Changes to a nanobody modelled against an AraC effector-binding domain-containing protein

The target is an AraC effector-binding domain-containing protein from Aphanomyces invadans.

Target sequence: MAKRLAYTITHAPQRLIAGLQTRATIGPCAAIHELWHQFCSNVGAKQSYGVCYDFMDGVYTYLAGLDVKVGEPLPDGWVSIAVPEQSFAVFEHNGDLSTISNTWSAIVDSDDGIKSIEGEAWDHSAPTLEVFPSNFKNGGGPVTIWIPLVPKAT

Starting nanobody, numbered sequentially along the chain: QVQLQESGGGLVQAGGSLRLSCAKSGRTDDIYLVGWFRQAPGKEREFVAAIRLSSGSTNYADSVKGRFTILRDKGMNTAYLQMNSLEPEDTAVYYCAATRLPRFYPGTKPFWGQGTQVTVSS

Here is the predicted structure of the unmutated complex.
């Protein structure tokens, strides 16, 4: 059997994610690297997120953040975004974090990626996520890429 | 595989115009979006403009709106960037990019050209 790009489909409740953000574009991006450098002391052993939203073709907002509760006071300079209740295709990234773009490309281009999902399509109106699991710095589980889904019109 | 070839860069005086071309070849029939990015010395690459090949709809970075126009030919094999009212701040290497997605998503690897230098002198 040829190896498949591993994914699961999961339904997730709405979550509120807060942290620091920047405008970014595709490719190597010092702004995202600097953002995580500034933010990482807040993470500890917690699950953290890279939330990509507010897209205009080649520009988007990247938020480095954590789960927060509604009404929770936020540190100065933090912003929050609601990620809606939604189904996601959750793709594992295997390998070093520096190669995460290979997993993104496989999601798009391989027959085992987003093309293999029946009945649902990539919801381009919703945020996409990079999810860094609990204890990621200490060898926690793999980073996952969460692609929001919407039913195909039929 | 998709190959992109830029041309049309060069030296121009402030207030002048240039037209960049991006010819695409290879397996291109499912390319959805073509765009231009630029990178000035010491700066990050930034988005300039994009065009959806099927609909012809466009988006522009605020810094170039009203001065730059992205165009496509009838065959959809070549995209152009018409750059008018050029300013010294427009000096950069300009890169053509293409993707099968409705936008240039973070983390993905679009098809890239080699880049063409645009230099705007005062």
């Amino acid at each position: 059997m040829a190896k498949r790009l591993a994914y699961t489909i999961t339904h997730a409740p709405q979550r509120l994610i807060a942290g620091l953000q920047t405008r970014a574009t595709i490719g190597p991006c010092a702004a995202i690297h600097e953002l995580w450098h500034q933010f990482c002391s807040n993470v500890g052993a917690k699950q953290s997120y890279g939330v990509c939203y507010d897209f205009m073709d080649g520009v988007y907002t990247y938020l480095a953040g954590l789960d927060v509760k509604v009404g929770e006071p936020l540190p100065d300079g933090w912003v929050s975004i609601a990620v809606p209740e939604q189904s996601f295709a959750v793709f594992e990234h295997n390998g070093d974090l520096s190669t995460i773009s290979n997993t993104w490309s496989a999601i798009v281009d391989s027959d085992d990626g987003i093309k293999s999902i029946e009945g649902e399509a990539w919801d381009h109106s919703a945020p996409t996520l990079e999810v860094f699991p609990s204890n990621f710095k200490n060898g926690g589980g793999p980073v996952t890429i969460w692609i929001p889904l919407v039913p195909k019109a039929t | 595989q998709v190959q992109l070839q830029e041309s049309g860069g060069g030296l121009v005086q402030a207030g002048g115009s240039l037209r960049l071309s991006c010819a695409k070849s290879g397996r291109t029939d499912d390319i959805y979006l073509v765009g231009w990015f630029r990178q000035a010395p010491g700066k990050e690459r930034e988005f300039v403009a994009a065009i959806r090949l099927s609909s012809g709809s466009t988006n522009y970075a605020d810094s170039v709106k009203g001065r730059f126009t992205i165009l496509r030919d009838k065959g959809m094999n070549t995209a152009y960037l018409q750059m008018n009212s050029l300013e010294p701040e427009d000096t950069a290497v300009y890169y053509c990019a293409a993707t099968r997605l409705p936008r240039f998503y973070p983390g993905t690897k679009p098809f890239w050209g080699q880049g063409t230098q645009v230099t705007v002198s005062s």

All structures and effects on binding are computed predictions, not measurements.

Design 1. F104Y adds a hydroxyl to a CDR3 ring that lies against target loop residues I26, D57 and G58, at a position whose backbone hydrogen-bonds to that of D57. With F104Y, predicted binding comes out weaker than for the starting design. No reliable pose emerges. The hydroxyl may lack room or a partner in this arrangement of the loop.

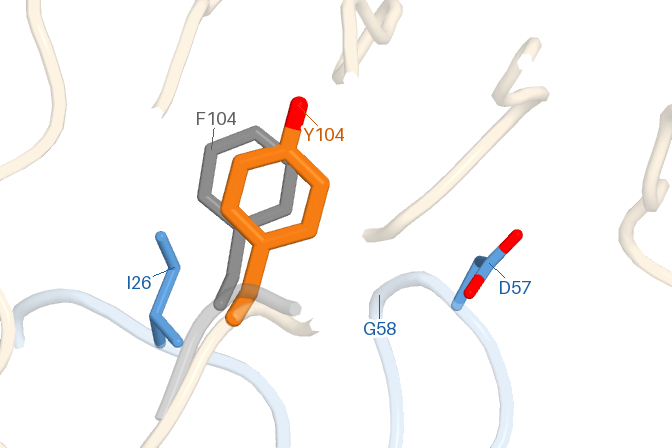
F104Y near target I26, D57 and G58, with the old side chain gray, the new one orange and target residues blue. Only one of the repeated predictions is pictured each time, with dashes for its possible hydrogen bonds; the discussion ignores those that don't recur across predictions.

Design 2. L101E puts an acid in place of a CDR3 leucine that touches target V108 and W122. Our model estimates that this diminishes binding relative to the starting design. The new contacts are uncertain, but while this position sits against both nonpolar side chains, a carboxylate would probably pay a cost for shedding water.

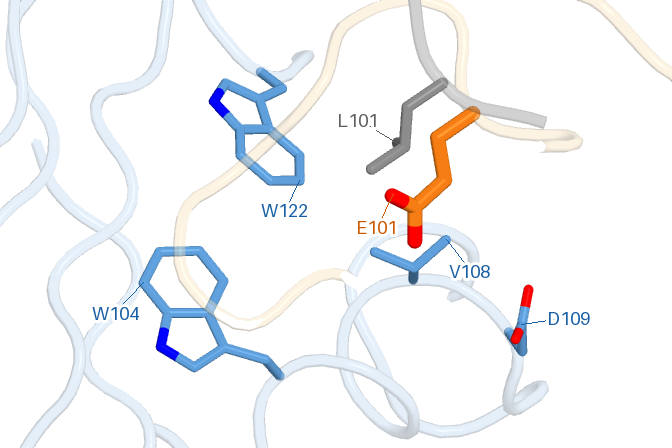
L101E, laid onto the earlier design's pose, with target W104, V108, D109 and W122.

Design 3. L33R introduces a positive charge in CDR1, where the leucine rests against target D57. The predicted outcome, compared with the starting design, is a large loss. The complex is not modelled with confidence. Although arginine could pair with an aspartate, D57 already has binder R52 as a partner, and a longer side chain may crowd the site.

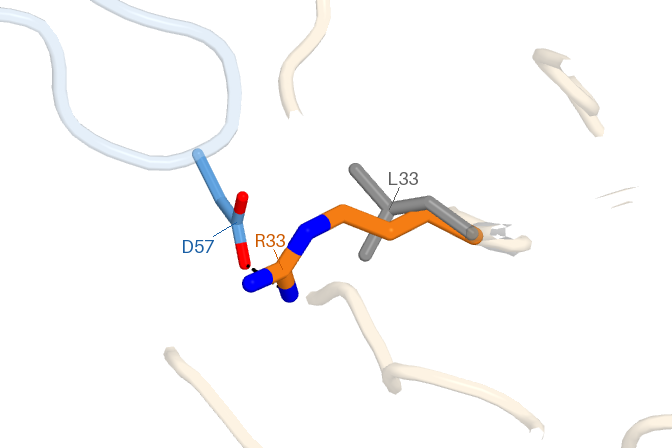
L33R beside target D57.

Design 4. R103F replaces a CDR3 arginine that contacts target F55, D57 and H124 and hydrogen-bonds to the H124 backbone. With R103F, computed binding is weaker than for the starting design, and no dependable pose is found. Phenylalanine offers neither a hydrogen-bond donor nor a positive charge near D57, which may matter while the rest of CDR3 is unchanged.

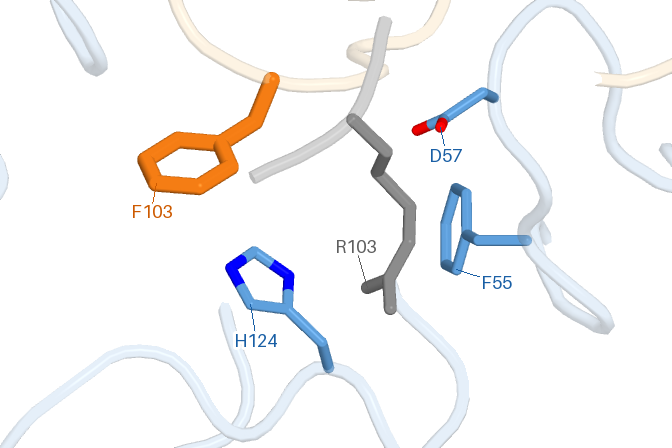
R103F with target F55, D57 and H124.

Design 5. L101G+F104I+G107A alters CDR3, where L101 meets target V108 and W122, F104 meets I26, D57 and G58, and G107 only grazes target S101 and W104. Our model estimates that the combination greatly diminishes binding, leaving the placement unresolved. Losing nonpolar surface while redistributing the loop's flexible glycines could be responsible, but the effects cannot be separated.

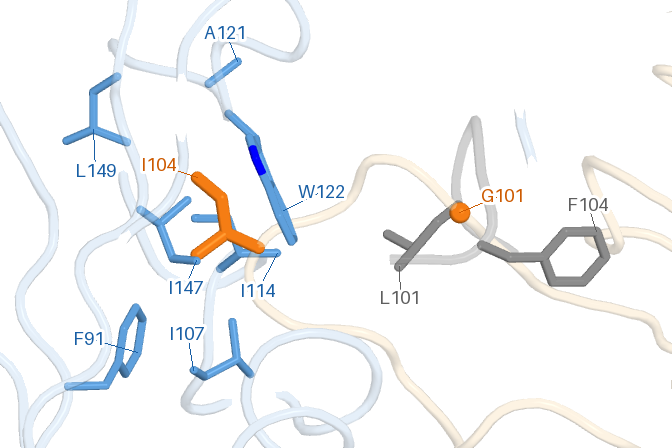
F104I and L101G, laid onto the earlier design's pose, with target residues including I114, A121 and W122.

Design 6. P102N+R103A+K109L also falls within CDR3. P102 touches target H124, R103 contacts F55, D57 and H124, and K109 lies against target S101, hydrogen-bonding to N102 and, through its backbone, to S105. The predicted outcome against the starting design is a large loss, with no trustworthy pose. Removing two hydrogen-bonding side chains and a stiffening proline may together unsettle the loop.

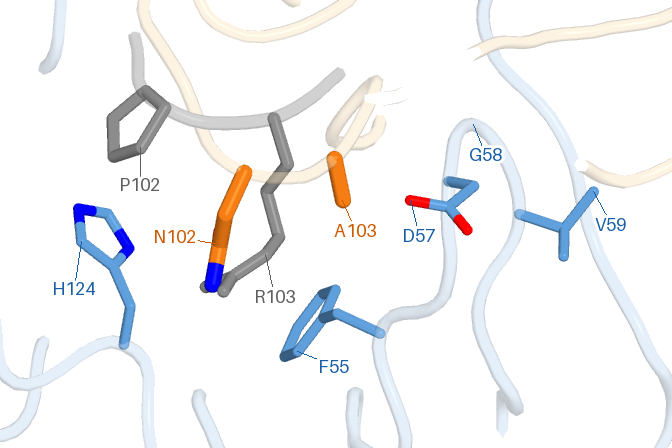
R103A and P102N with target F55, D57, G58, V59 and H124.

Design 7. L33F places an aromatic ring at the CDR1 position that touches target D57. With L33F, predicted binding comes out weaker than for the starting design. The ring's contacts cannot be assigned. Since arginine also fares poorly here, limited space is a plausible explanation for both.

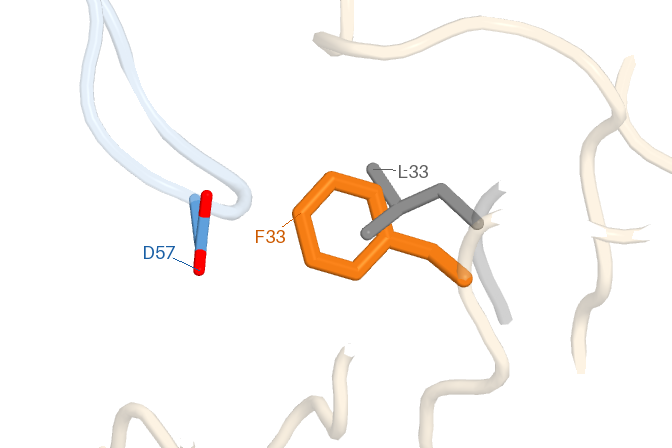
L33F beside target D57.

Design 8. P102A+Y105L+G107E changes CDR3 residues of differing involvement. P102 touches target H124, Y105 lies against F55, W122 and H124 and hydrogen-bonds to the last, and G107 skims target S101 and W104. Our model estimates that binding is sharply diminished relative to the starting design, and it settles on no clear pose. The missing tyrosine, the added charge and the altered backbone flexibility could each contribute.

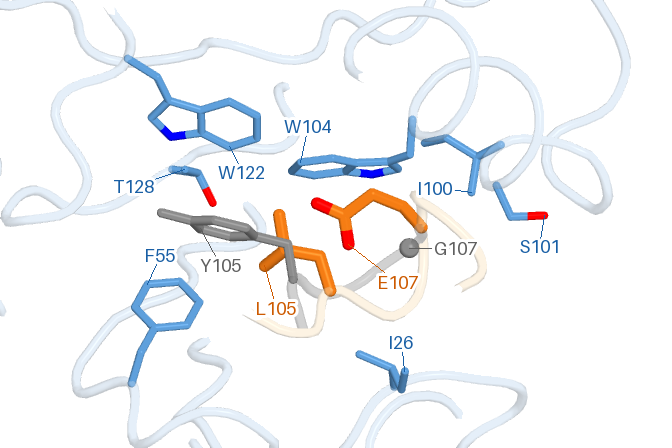
Y105L and G107E, laid onto the earlier design's pose, with target residues including F55, S101, W104 and W122.

Design 9. R52L removes the CDR2 arginine that forms a salt bridge with target D57. Compared with the starting design, the computed outcome is a loss. The docking is uncertain, but leucine cannot pair with a carboxylate, so D57 is probably left without its charge partner.

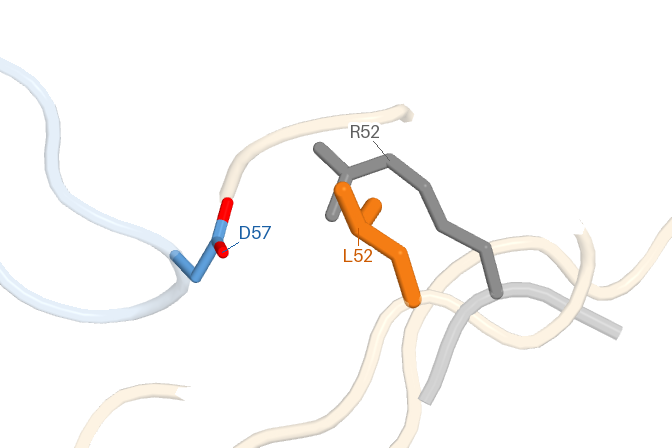
R52L beside target D57.

Design 10. L101Y puts a larger, aromatic residue where the CDR3 leucine touches target V108 and W122. With L101Y, binding is predicted to be weaker than for the starting design. No convincing pose results. A rigid ring may fit less readily than leucine between the helix carrying V108 and the strand carrying W122.

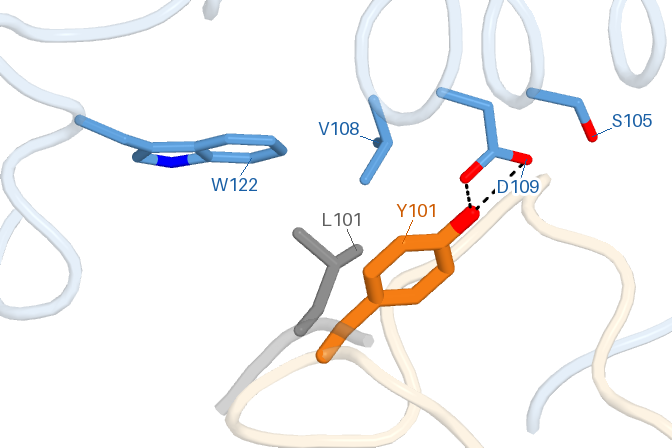
L101Y with target S105, V108, D109 and W122.

Design 11. G107S adds a small polar side chain at a CDR3 position in only glancing contact with target S101 and W104. Our model estimates that this diminishes binding relative to the starting design, and the pose is undetermined. Such slight contacts do not explain the result. Glycine may permit a tight approach or a backbone turn, consistent with the predicted losses in the combinations containing alanine or glutamate here.

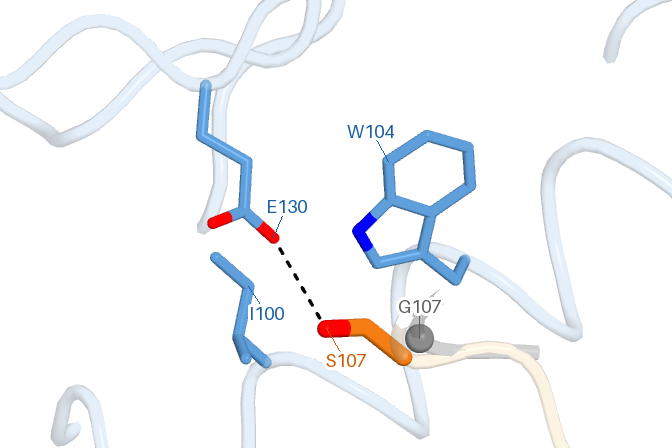
G107S with target I100, W104 and E130.

Design 12. Y105I replaces the CDR3 tyrosine that touches target F55, W122 and H124 and hydrogen-bonds to H124. The predicted outcome against the starting design is a large loss, without a credible pose. Isoleucine, like the leucine in design 8, has neither a flat ring nor a hydroxyl, suggesting that nonpolar character alone is insufficient among these aromatic neighbours.

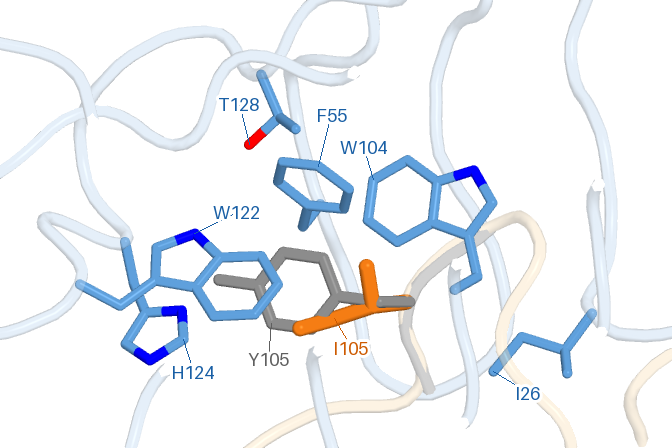
Y105I with target residues including F55, W104, W122 and H124.

Design 13. R52I substitutes a nonpolar, beta-branched residue for the CDR2 arginine paired with target D57. With R52I, predicted binding comes out far weaker than for the starting design, which remains the best design so far. The interface cannot be placed reliably. As with leucine, loss of the salt bridge is the likely cause, and branching near the backbone may add to the penalty.

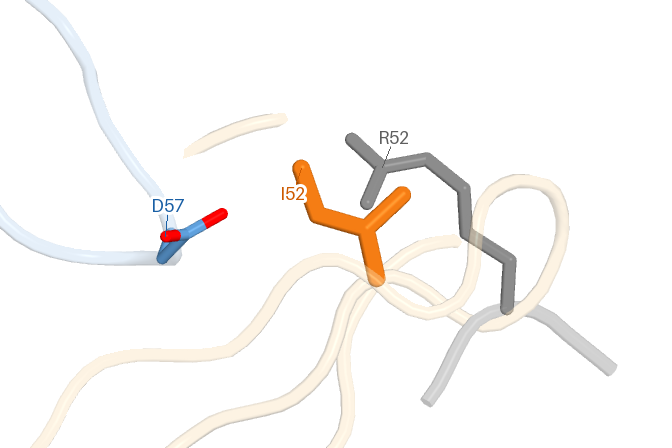
R52I beside target D57.

Design 14. R103Y+F104Y+T108Q changes CDR3, where R103 contacts target F55, D57 and H124, F104 contacts I26, D57 and G58, and T108 touches target W104. Our model estimates that the combination greatly boosts binding over the starting design, and all three changes are carried forward. The pose shifts. Binder Y103 now lies against target V108, W122 and H124. Binder Y104 keeps the phenylalanine's neighbours, adds F55 and Y60, and hydrogen-bonds to the G58 backbone. Binder Q108 touches target I26 and makes a backbone-to-backbone hydrogen bond with G27.

Elsewhere, binder F47 gains contact with target T25, R52 fits against target D57, and binder S57 hydrogen-bonds to that aspartate. Binder E44 loses its hydrogen bond to the A30 backbone, N59 loses one to D57, and L101 leaves W122. The tyrosines appear to suit this rearranged, largely aromatic surface. No single change can be credited, and since F104Y alone is unfavorable, its value probably depends on the accompanying changes.

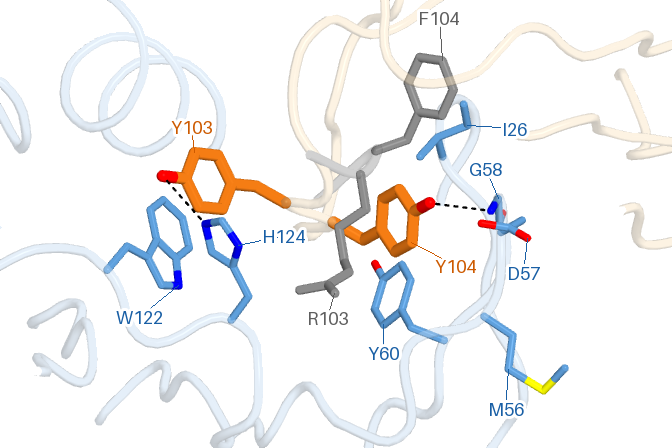
F104Y and R103Y with target I26, M56, D57, G58, Y60, W122 and H124.

Design 15. N59D+P102D+Y104N introduces two acids and shortens an aromatic residue. Binder N59, in CDR2, hydrogen-bonds to the backbone of target D57, P102 touches H124, and Y104 spans I26, F55, D57, G58 and Y60. The predicted outcome, compared with design 14, is a large loss, and no firm pose is obtained. Added negative charge near D57 and removal of the broad ring are both plausible causes.

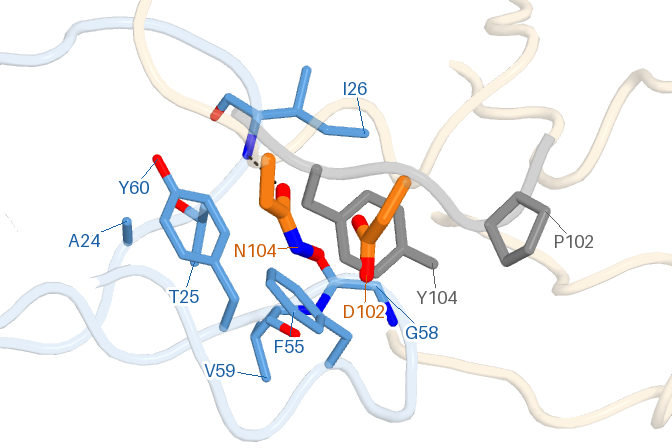
Y104N and P102D with target residues including I26, F55, G58 and Y60.

Design 16. L101E is now made in design 14, where this CDR3 leucine has no consistent contact with the target. With L101E, predicted binding comes out stronger than for design 14, and the change is kept. Binder E101 touches target V108, and framework E44 gains contact with target P28. E101 also lies near the like-charged target D109, so the contacts do not fully explain the gain. The contrast with design 2 may arise because the leucine has already left W122, making a charged replacement less costly.

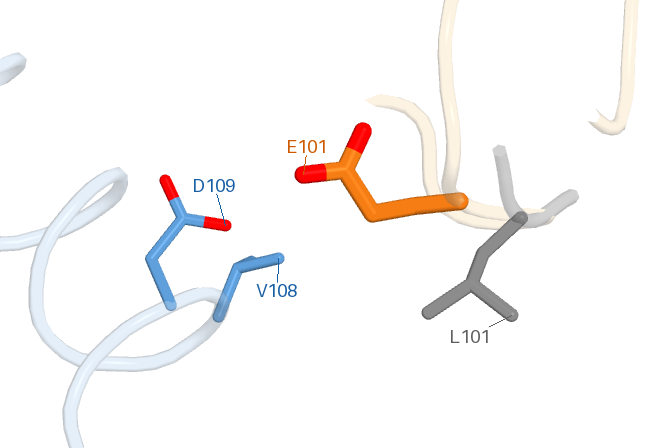
L101E with target V108 and D109.

Design 17. S57N+Y104Q+P106S spans CDR2 and CDR3. Binder S57 hydrogen-bonds to target D57, Y104 covers I26, F55, D57, G58 and Y60, and P106 nestles among target I32, C52, Y62 and W104. Our model estimates that the combination greatly diminishes binding relative to design 16. Binder N57 makes no lasting contact, and E44 loses target P28. Q104 retains most of the tyrosine's neighbours and hydrogen-bonds to the backbones of target M56, G58 and V59, while S106 gives up the proline's packing for a backbone hydrogen bond to Y60. The new hydrogen bonds apparently fail to offset what is lost, though no change is isolated.

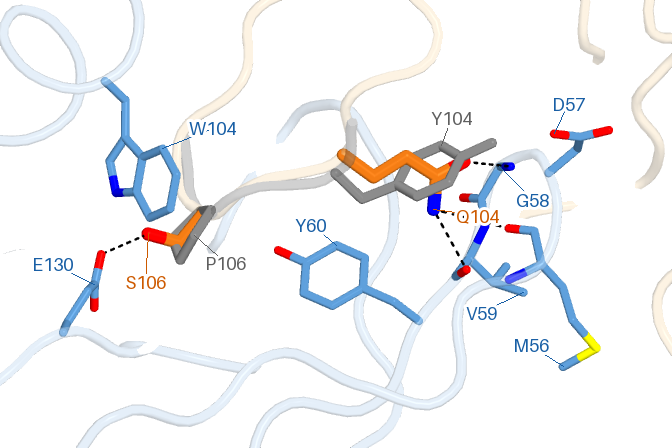
Y104Q and P106S with target residues including M56, G58, V59, Y60 and W104.

Design 18. E101T+Y103Q+Y104F alters CDR3, where E101 touches target V108 near D109, Y103 contacts V108, W122 and H124, and Y104 lies across the target's D57 loop, hydrogen-bonding to the G58 backbone. The predicted outcome against design 16 is a large loss. No well-defined pose remains. Removing the ring at 103 and the hydroxyl at 104 may undermine the shifted arrangement, and the threonine could also contribute.

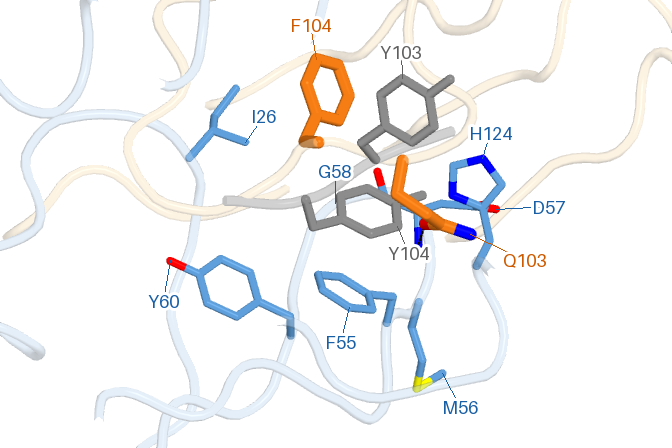
Y104F and Y103Q with target I26, F55, M56, D57, G58, Y60 and H124.

The best design overall is design 16, which carries L101E+R103Y+F104Y+T108Q. It is predicted to bind far more strongly than the starting design, and its interface is modelled with moderate confidence.

Final nanobody sequence: QVQLQESGGGLVQAGGSLRLSCAKSGRTDDIYLVGWFRQAPGKEREFVAAIRLSSGSTNYADSVKGRFTILRDKGMNTAYLQMNSLEPEDTAVYYCAATREPYYYPGQKPFWGQGTQVTVSS

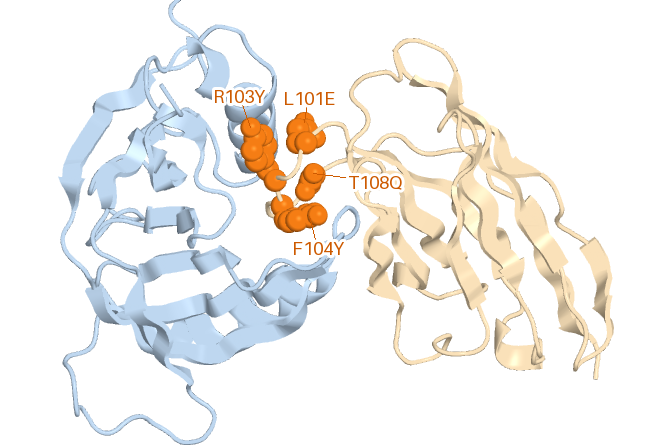
The whole final complex, with the target pale blue, the binder pale orange and side chains that differ from the start as orange spheres.

The predictions favor a binder that surrounds target D57 with suitable partners: arginine at 52 for the salt bridge, serine at 57 and asparagine at 59 for hydrogen bonds, and leucine rather than a larger residue at 33. In CDR3 they favor tyrosines at 103 and 104 together with glutamine at 108, a set supported only as a combination. Binder Y103 covers target V108, W122 and H124, Y104 lies between I26, F55 and Y60, and Q108 meets I26 and G27. Binder Y105 finishes against target W104 and V108, and P106 occupies the nonpolar site formed by I32, C52, Y62 and W104. Framework F37, E44, F47 and W112 extend the interface along the target segment from T25 to A30.

The predictions disfavor nonpolar replacements at binder position 52, aliphatic ones at 105 and a side chain at G107, all tested in the starting pose. Combinations that remove the ring at 104 or the proline at 102 or 106 also fare poorly. Glutamate at 101 is favored only after the pose has shifted, so a change is best judged in the arrangement in which it will be used.